Designing a nanobody against a Streptomyces winged helix-turn-helix regulator

The site on this target, a winged helix-turn-helix transcriptional regulator from an unclassified Streptomyces, posed a problem of mixed chemistry. Exposed nonpolar side chains lay beside charged and polar ones, and a binder had to cover the former without stripping water from the latter and leaving them unpaired.

Target sequence: MPEEVEEARRQMCRVLTTISGRWKMEILRLLNERTHRFGEFRHEIPQVTQHMLTKQLRELESDGLMDRTVYAEVSPRVESTLTDKARSP

Starting nanobody sequence: QVQLQESGGGLVQPGGSLRLSCAASGSDSPVLGAGWYRQVPGKERELVATIFGDGSTKFADSARGRFTISRGNAKNTVYLQMNNLKPEDTAVYYCWSISDGQGGEPTWGQGTQVTVSS

Computed backbone of the complex, before any changes:
């Protein structure tokens, strides 16, 4: 039936999305240890390009799993931090 | 690749007003934050005002209540409105901006001189 086919399709999409999200999983793992700046991610994941890392960080922020915070009191900088949503079991 | 062009500085009498502008070019990436520092020769730069990506603002104590910071409708220009200027506001004013596409690194303007003198 159509509903069974649609559910199987959705399950395959979820699997493919999970596999393609390996960069996101590594970023989240690093953030679970501590707050990171962009250059620190580049150091920990040297194979990721600046464009790809930017894309992954935007998507994590859009999904509510990460915040990017601007600090300017000492010098302008951005720090990335897990959200409470990302820490919940 | 992002370049910042400052304008609006000049000589003004105490109690006067100036509006500084900081125009960004070379990128369409969202601005995560922007703001202004000032520097008196021989002293360290002092934070003046910050506008964040969500539109919220923060000011140094010396500027609170007299200065406002805003973005233009196209969001590629940041303004600092300075009212009730005092001689101690005399400095070179530098804008800065952090865009999404620059990896969290700030870009700085060249500075614009503001002189408040009778």
């Amino acid at each position: 039936m159509p509903e069974e086919v649609e559910e199987a399709r959705r399950q395959m999409c979820r699997v493919l999305t999970t596999i393609s999200g390996r960069w996101k999983m590594e970023i989240l793992r690093l953030l679970n240890e501590r707050t990171h700046r962009f250059g620190e991610f580049r150091h920990e994941i040297p194979q990721v390009t600046q464009h790809m890392l930017t894309k992954q960080l935007r998507e994590l922020e859009s999904d509510g799993l990460m915040d990017r915070t601007v600090y300017a009191e000492v010098s302008p900088r951005v720090e990335s931090t897990l959200t409470d949503k990302a820490r919940s079991p | 690749q992002v370049q910042l062009q400052e304008s609006g500085g000049g000589l003004v009498q105490p109690g006067g007003s100036l509006r500084l502008s900081c125009a960004a070019s070379g990128s369409d990436s969202p601005v995560l934050g922007a703001g202004w520092y000032r520097q008196v020769p021989g002293k360290e730069r002092e934070l003046v005002a910050t506008i964040f990506g969500d539109g919220s603002t923060k000011f140094a104590d010396s500027a609170r209540g007299r200065f406002t910071i805003s973005r233009g409708n196209a969001k590629n220009t940041v303004y600092l409105q300075m009212n009730n200027l005092k001689p101690e506001d005399t400095a070179v004013y530098y804008c800065w901006s952090i865009s999404d596409g620059q990896g969290g690194e700030p870009t700085w303007g060249q500075g614009t001189q503001v002189t408040v003198s009778s």

Every structure and effect described here came from a prediction model, and none was measured. Numbering is sequential along each chain and follows no antibody scheme.

In the starting model, the nanobody's Y37, W96, I98, P106 and W108 gathered around target P76 in a loop, while its D100 paired with target R58 in a helix and R68 in a strand. Each variant was made from the best design so far, the incumbent, and compared with it.

G101R/P106L, both in CDR3, was predicted to impair binding. The backbone of G101 had formed a hydrogen bond with target Q50, and P106 had rested against target P76. The variant could not be placed reliably. Replacing a flexible glycine and a rigid proline together may have altered the shape of CDR3.

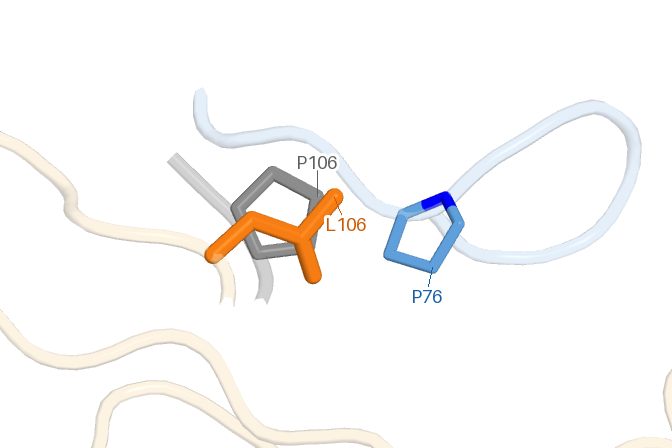
P106L overlaid on the incumbent's pose near target P76, with the old side chain gray, the new one orange and target residues blue. In every panel, a dashed line is a polar contact in that particular model; some don't hold up in repeat predictions, and the text doesn't count them.

Predicted binding was also weaker with G33Y/I98M. In CDR1, G33 had only grazed target V70, whereas I98 in CDR3 had lain against target P76, R77 and V78. No dependable pose emerged, so crowding by the tyrosine and loss of the isoleucine's branched shape remained only possible explanations.

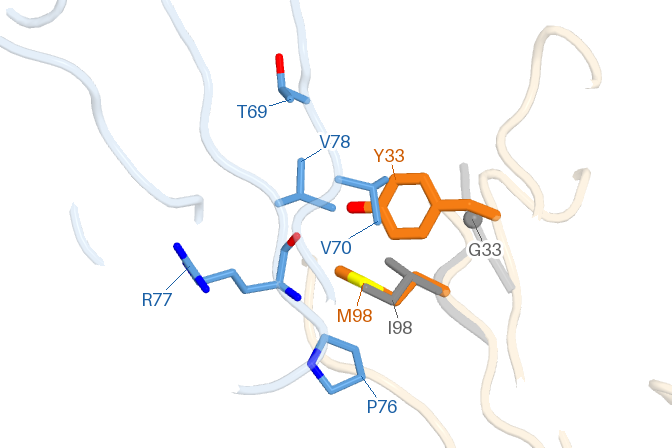
G33Y/I98M overlaid on the incumbent's pose, with target V70, P76, R77 and V78.

I98E/D100W left predicted binding about the same and was not kept. The nanobody adopted a different pose, in which E98 contacted target F38 and V78 and took over the salt bridge to R68. W100 lay against target F38, R42, T49, Q50 and L53, with a backbone hydrogen bond to R42. These contacts may have offset the loss of the aspartate's salt bridges.

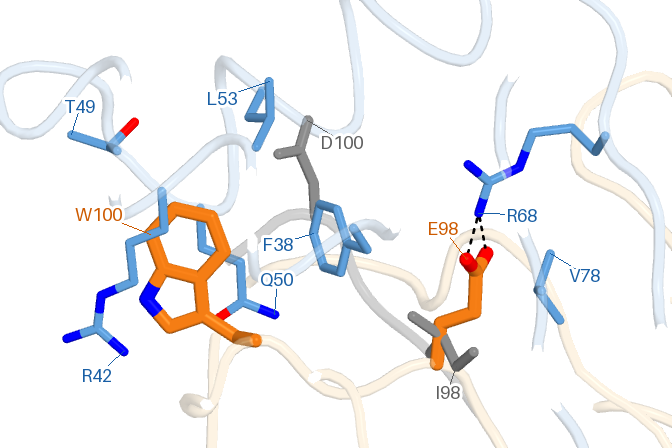
I98E/D100W with the old binder overlaid on the new pose, among target F38, R42, Q50, R68 and V78.

The calculation disfavored L32I/I98L. L32 in CDR1 had contacted target R68 and V78, and I98 had covered target P76 through V78. The variant had no trustworthy placement. Since both changes merely moved a branch point, the result suggested that shape mattered beyond hydrophobicity at one or both positions.

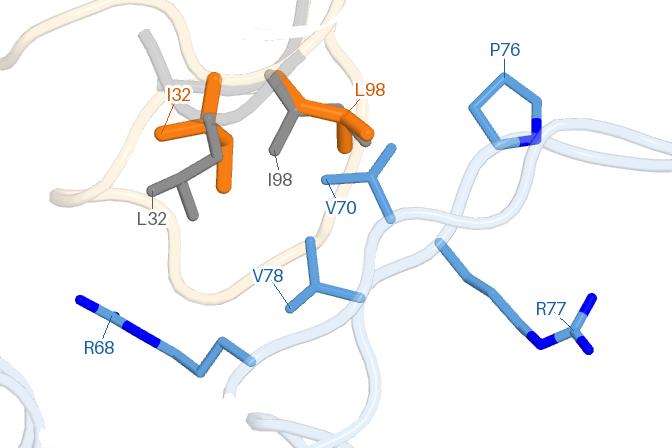
L32I/I98L beside target R68, V70, P76, R77 and V78.

G103V in CDR3 was computed to be unfavorable. The glycine had only brushed target F38 and Q50, and with valine the model found no convincing pose. The loop may have needed glycine's small size or backbone freedom there.

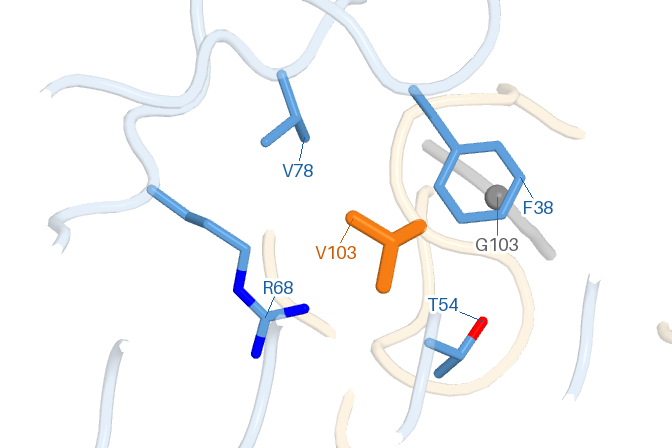
G103V with target F38, T54, R68 and V78.

G104M, also in CDR3, was predicted to improve binding, and the variant became the incumbent. Where glycine had scarcely reached target V78, methionine contacted F38, L57, R68 and V78. Its long, flexible side chain apparently filled a largely nonpolar space between the target's helices and strands, outweighing the loss of the hydrogen bond from binder G101 to target Q50.

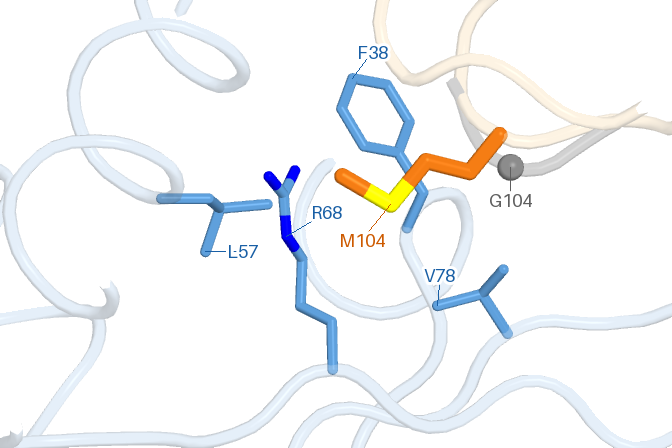
G104M among target F38, L57, R68 and V78.

With L32V/D100W, predicted binding was much weaker. L32 had touched target V78, while D100 had made salt bridges to target R58 and R68 and a backbone hydrogen bond to T54. No reliable pose was obtained. Replacing the carboxylate with a bulky neutral ring was a plausible cause, although the shorter valine could have contributed.

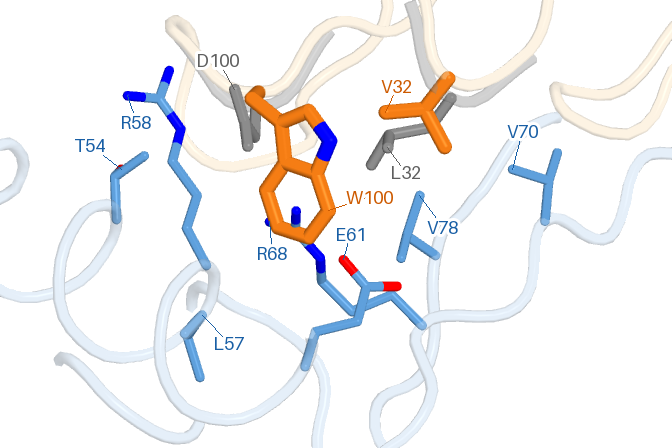
L32V/D100W overlaid on the incumbent's pose, with target T54, R58, R68 and V78.

D100Q alone was strongly disfavored by the calculation. Glutamine can form hydrogen bonds, but it is longer than aspartate and lacks the charge that had paired with target R58 and R68. The complex became uncertain in the model. This single change pointed to the value of a short acid beside those arginines.

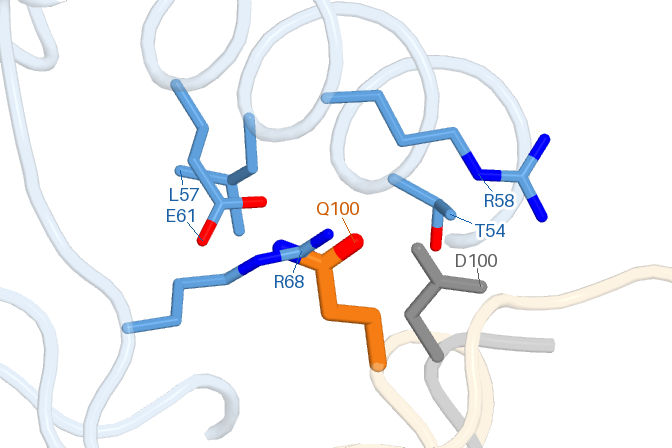
D100Q overlaid on the incumbent's pose, with target T54, R58 and R68.

S29A/P106V was computed to be highly unfavorable. It removed the CDR1 hydroxyl at a position that had hydrogen bonded to target R58, along with the proline ring that had met target P76. The variant lacked a credible pose, and the cost could not be assigned to either change.

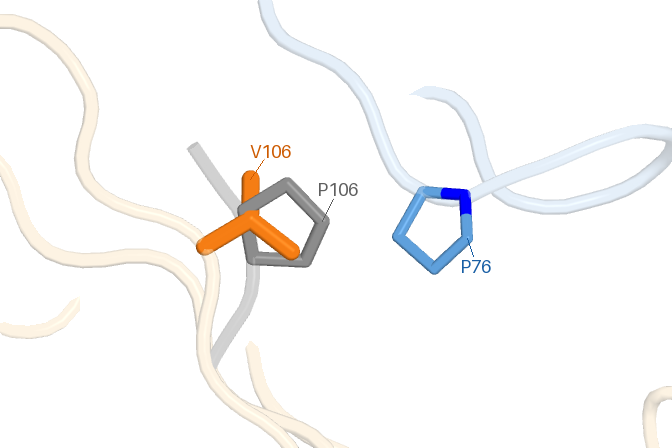
P106V overlaid on the incumbent's pose beside target P76.

Q102W in CDR3 gave weaker predicted binding. Glutamine and tryptophan alike made only glancing contact with target Q50, so the large ring gained nothing visible. The contacts did not explain the decline.

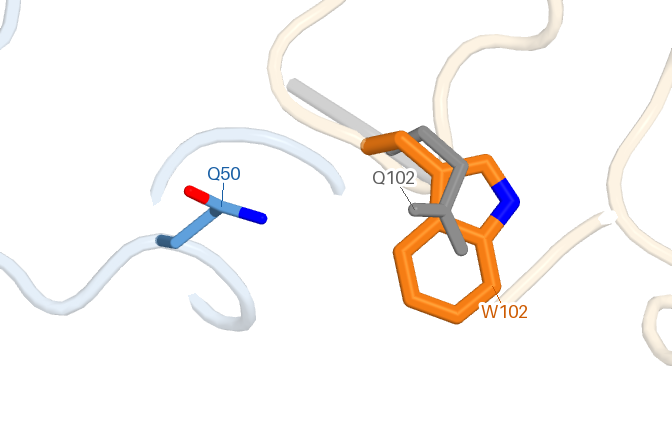
Q102W near target Q50.

G101A/P106I was predicted to impair binding severely. G101 had lightly touched target Q50 and R58, and P106 had leaned on target P76. The model could not settle on a placement. As with the earlier change to this pair, a disturbed CDR3 conformation was a reasonable inference.

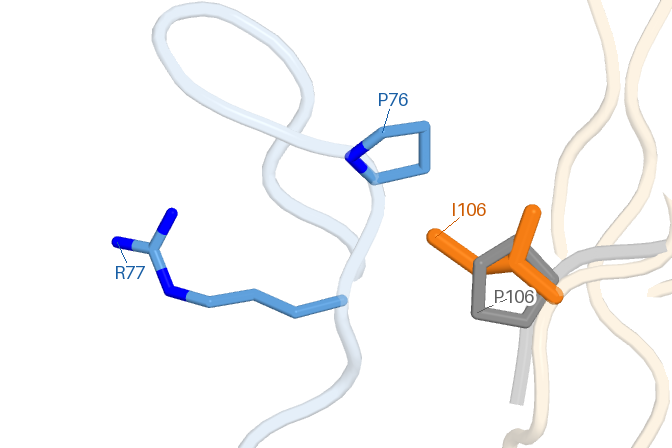
P106I overlaid on the incumbent's pose, with target P76 and R77.

The calculation favored S29G/M104E, and both changes were carried forward. E104 kept methionine's contacts with target F38 and V78, gave up L57 and formed a salt bridge with R68. G29 lost the serine's hydrogen bond to target R58. Glutamate plausibly suited this spot because its methylenes could cover nonpolar surface while its tip met the arginine, though its effect was not isolated.

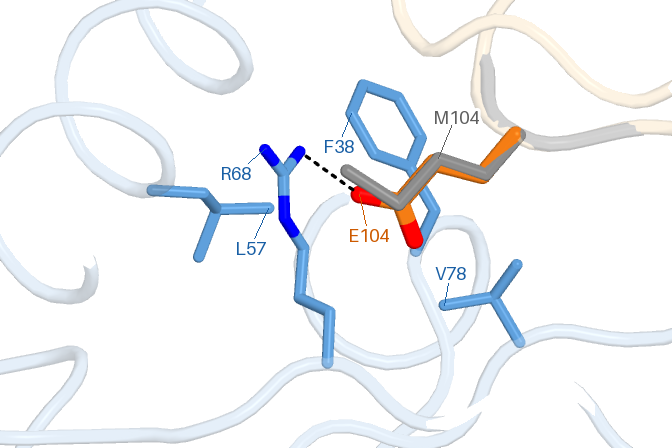
M104E among target F38, L57, R68 and V78.

Predicted binding was stronger with P30I/F52G, which became the incumbent. In CDR1, I30 settled against target R58, which proline had hardly reached. In CDR2, G52 lost the phenylalanine's contact with target V70. The salt bridge from binder K58 to target E73 also disappeared, and binder D100 stopped packing against R58 while keeping its charge pairing. Covering the arginine's aliphatic stem may have outweighed these losses, but either change could have driven the gain.

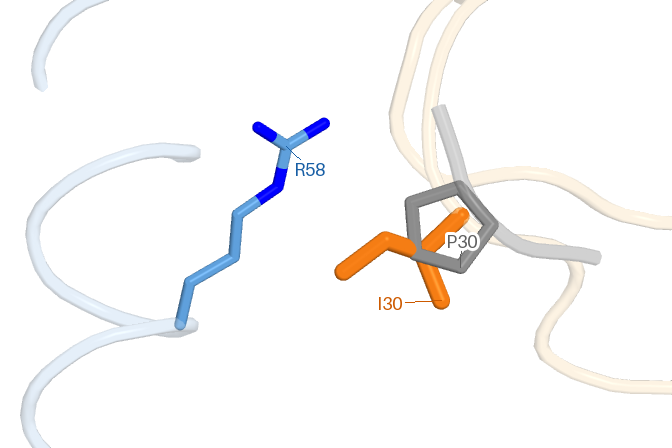
P30I beside target R58.

G29E/W96Y was computed to be very unfavorable. Position 29 stayed at the fringe of target R58, with no salt bridge. W96 in CDR3 had spanned target V70, A72 and P76, whereas tyrosine reached only P76. The smaller ring probably left too much nonpolar surface uncovered, despite a new contact between binder T50 and target A72.

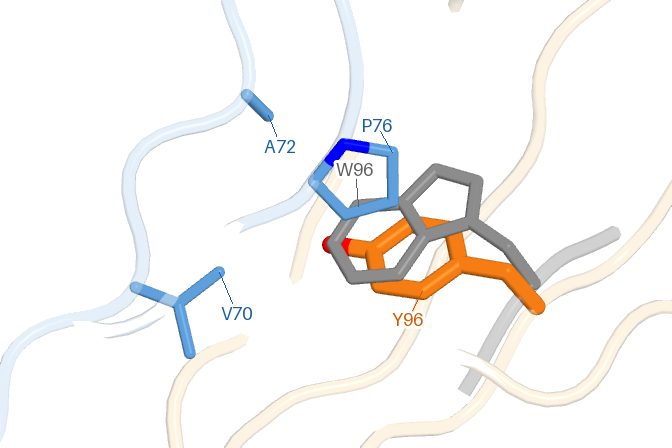
W96Y with target V70, A72 and P76.

L32Q/W96E made predicted binding far weaker. L32 had lain against target R68 and V78, and W96 across target V70, A72 and P76. The variant had no dependable pose. Polar replacements would be costly to bury against these mostly nonpolar surfaces, which may account for the result.

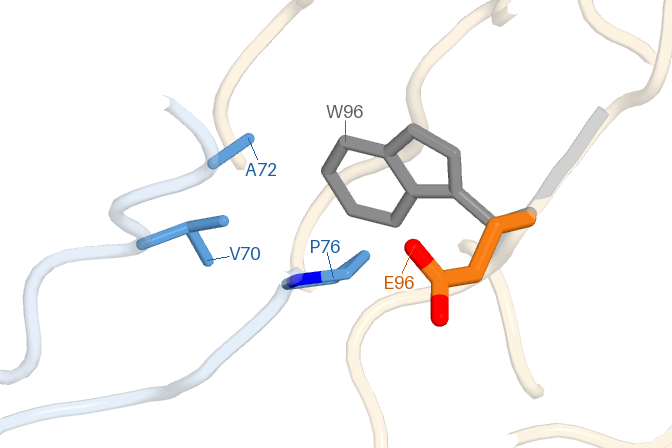
W96E overlaid on the incumbent's pose, with target V70, A72 and P76.

The calculation strongly disfavored Q102S/E104L. Serine, like glutamine, only skimmed target Q50. Leucine preserved the contacts with target F38 and V78 but could not form the salt bridge to R68. That loss seemed the likelier cause, and the return of the backbone hydrogen bond from binder G101 to target Q50 did not compensate.

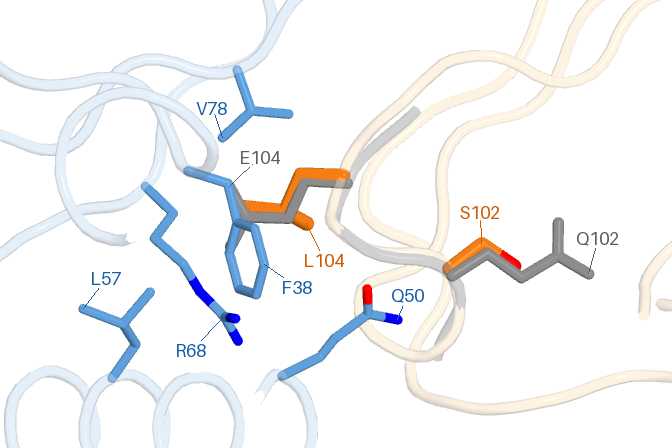
Q102S/E104L with target F38, Q50, R68 and V78.

A34S/P106V was computed to be roughly neutral, and the incumbent stayed. Neither residue at CDR1 position 34 held a steady target contact. Valine met target P76 as proline had, and framework Y37 gained a hydrogen bond to the backbone of target V74. Proline thus appeared replaceable in this setting, a caution against blaming position 106 alone for the earlier paired losses.

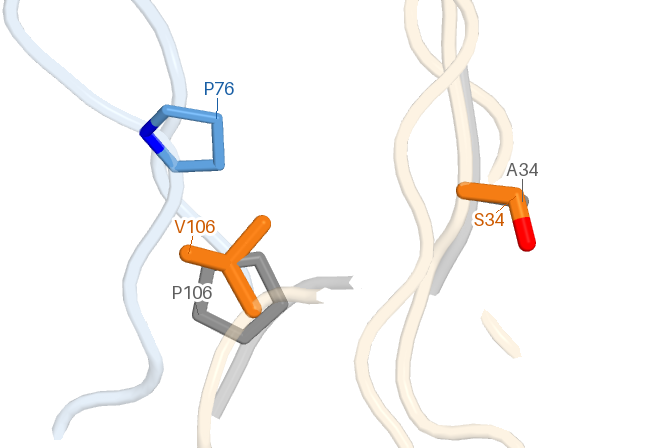
A34S/P106V with target P76.

D100E/E104L was predicted to impair binding greatly. E100 retained salt bridges to target R58 and R68 but lost the backbone hydrogen bond to T54. L104 again touched target F38 and V78 without pairing with R68. Two large declines sharing E104L implicated that charge, though the longer acid at 100 may have added to the cost.

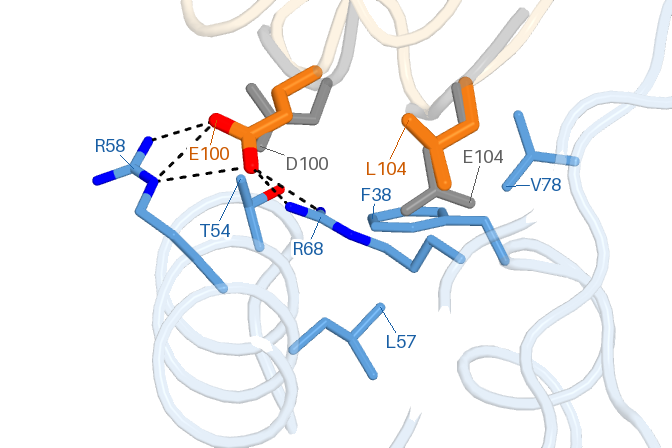
D100E/E104L among target F38, T54, R58, R68 and V78.

The best design overall carried S29G/P30I/F52G/G104E relative to the start. Its predicted binding was much stronger, and its interface was modelled with confidence.

Final nanobody sequence: QVQLQESGGGLVQPGGSLRLSCAASGSDGIVLGAGWYRQVPGKERELVATIGGDGSTKFADSARGRFTISRGNAKNTVYLQMNNLKPEDTAVYYCWSISDGQGEEPTWGQGTQVTVSS

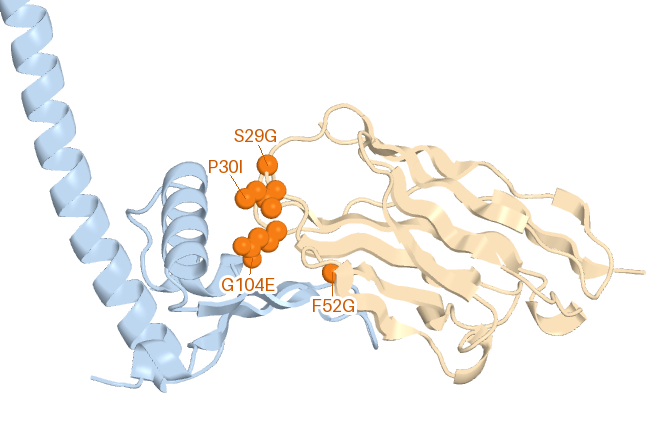
The final complex, with the target pale blue, the binder pale orange and the side chains that differ from the start as orange spheres.

The predictions favored a binder that met the target's arginines with two CDR3 acids. An aspartate at 100 bridged target R58 and R68, and a glutamate at 104 paired with R68 while covering F38 and V78. Methionine at 104 was itself preferred to glycine, suggesting value in filling that space as well as in supplying charge. Isoleucine at binder position 30, against target R58, and glycines at 29 and 52 were favored only as parts of double changes.

The rest of the preferred interface was largely hydrophobic. Binder W96 spanned target V70, A72 and P76, binder L32 and I98 met target V78, and binder Y37, P106 and W108 surrounded target P76, with valine tolerated at 106 in one setting. Framework Y37 also hydrogen bonded to the backbone of target A72, and framework L47 lay against that residue, though neither position nor W108 was varied. In this pose, the calculations argued against neutralizing either acid, shrinking or charging W96, reshaping L32 and I98 together, or adding bulk at binder positions 101 to 103.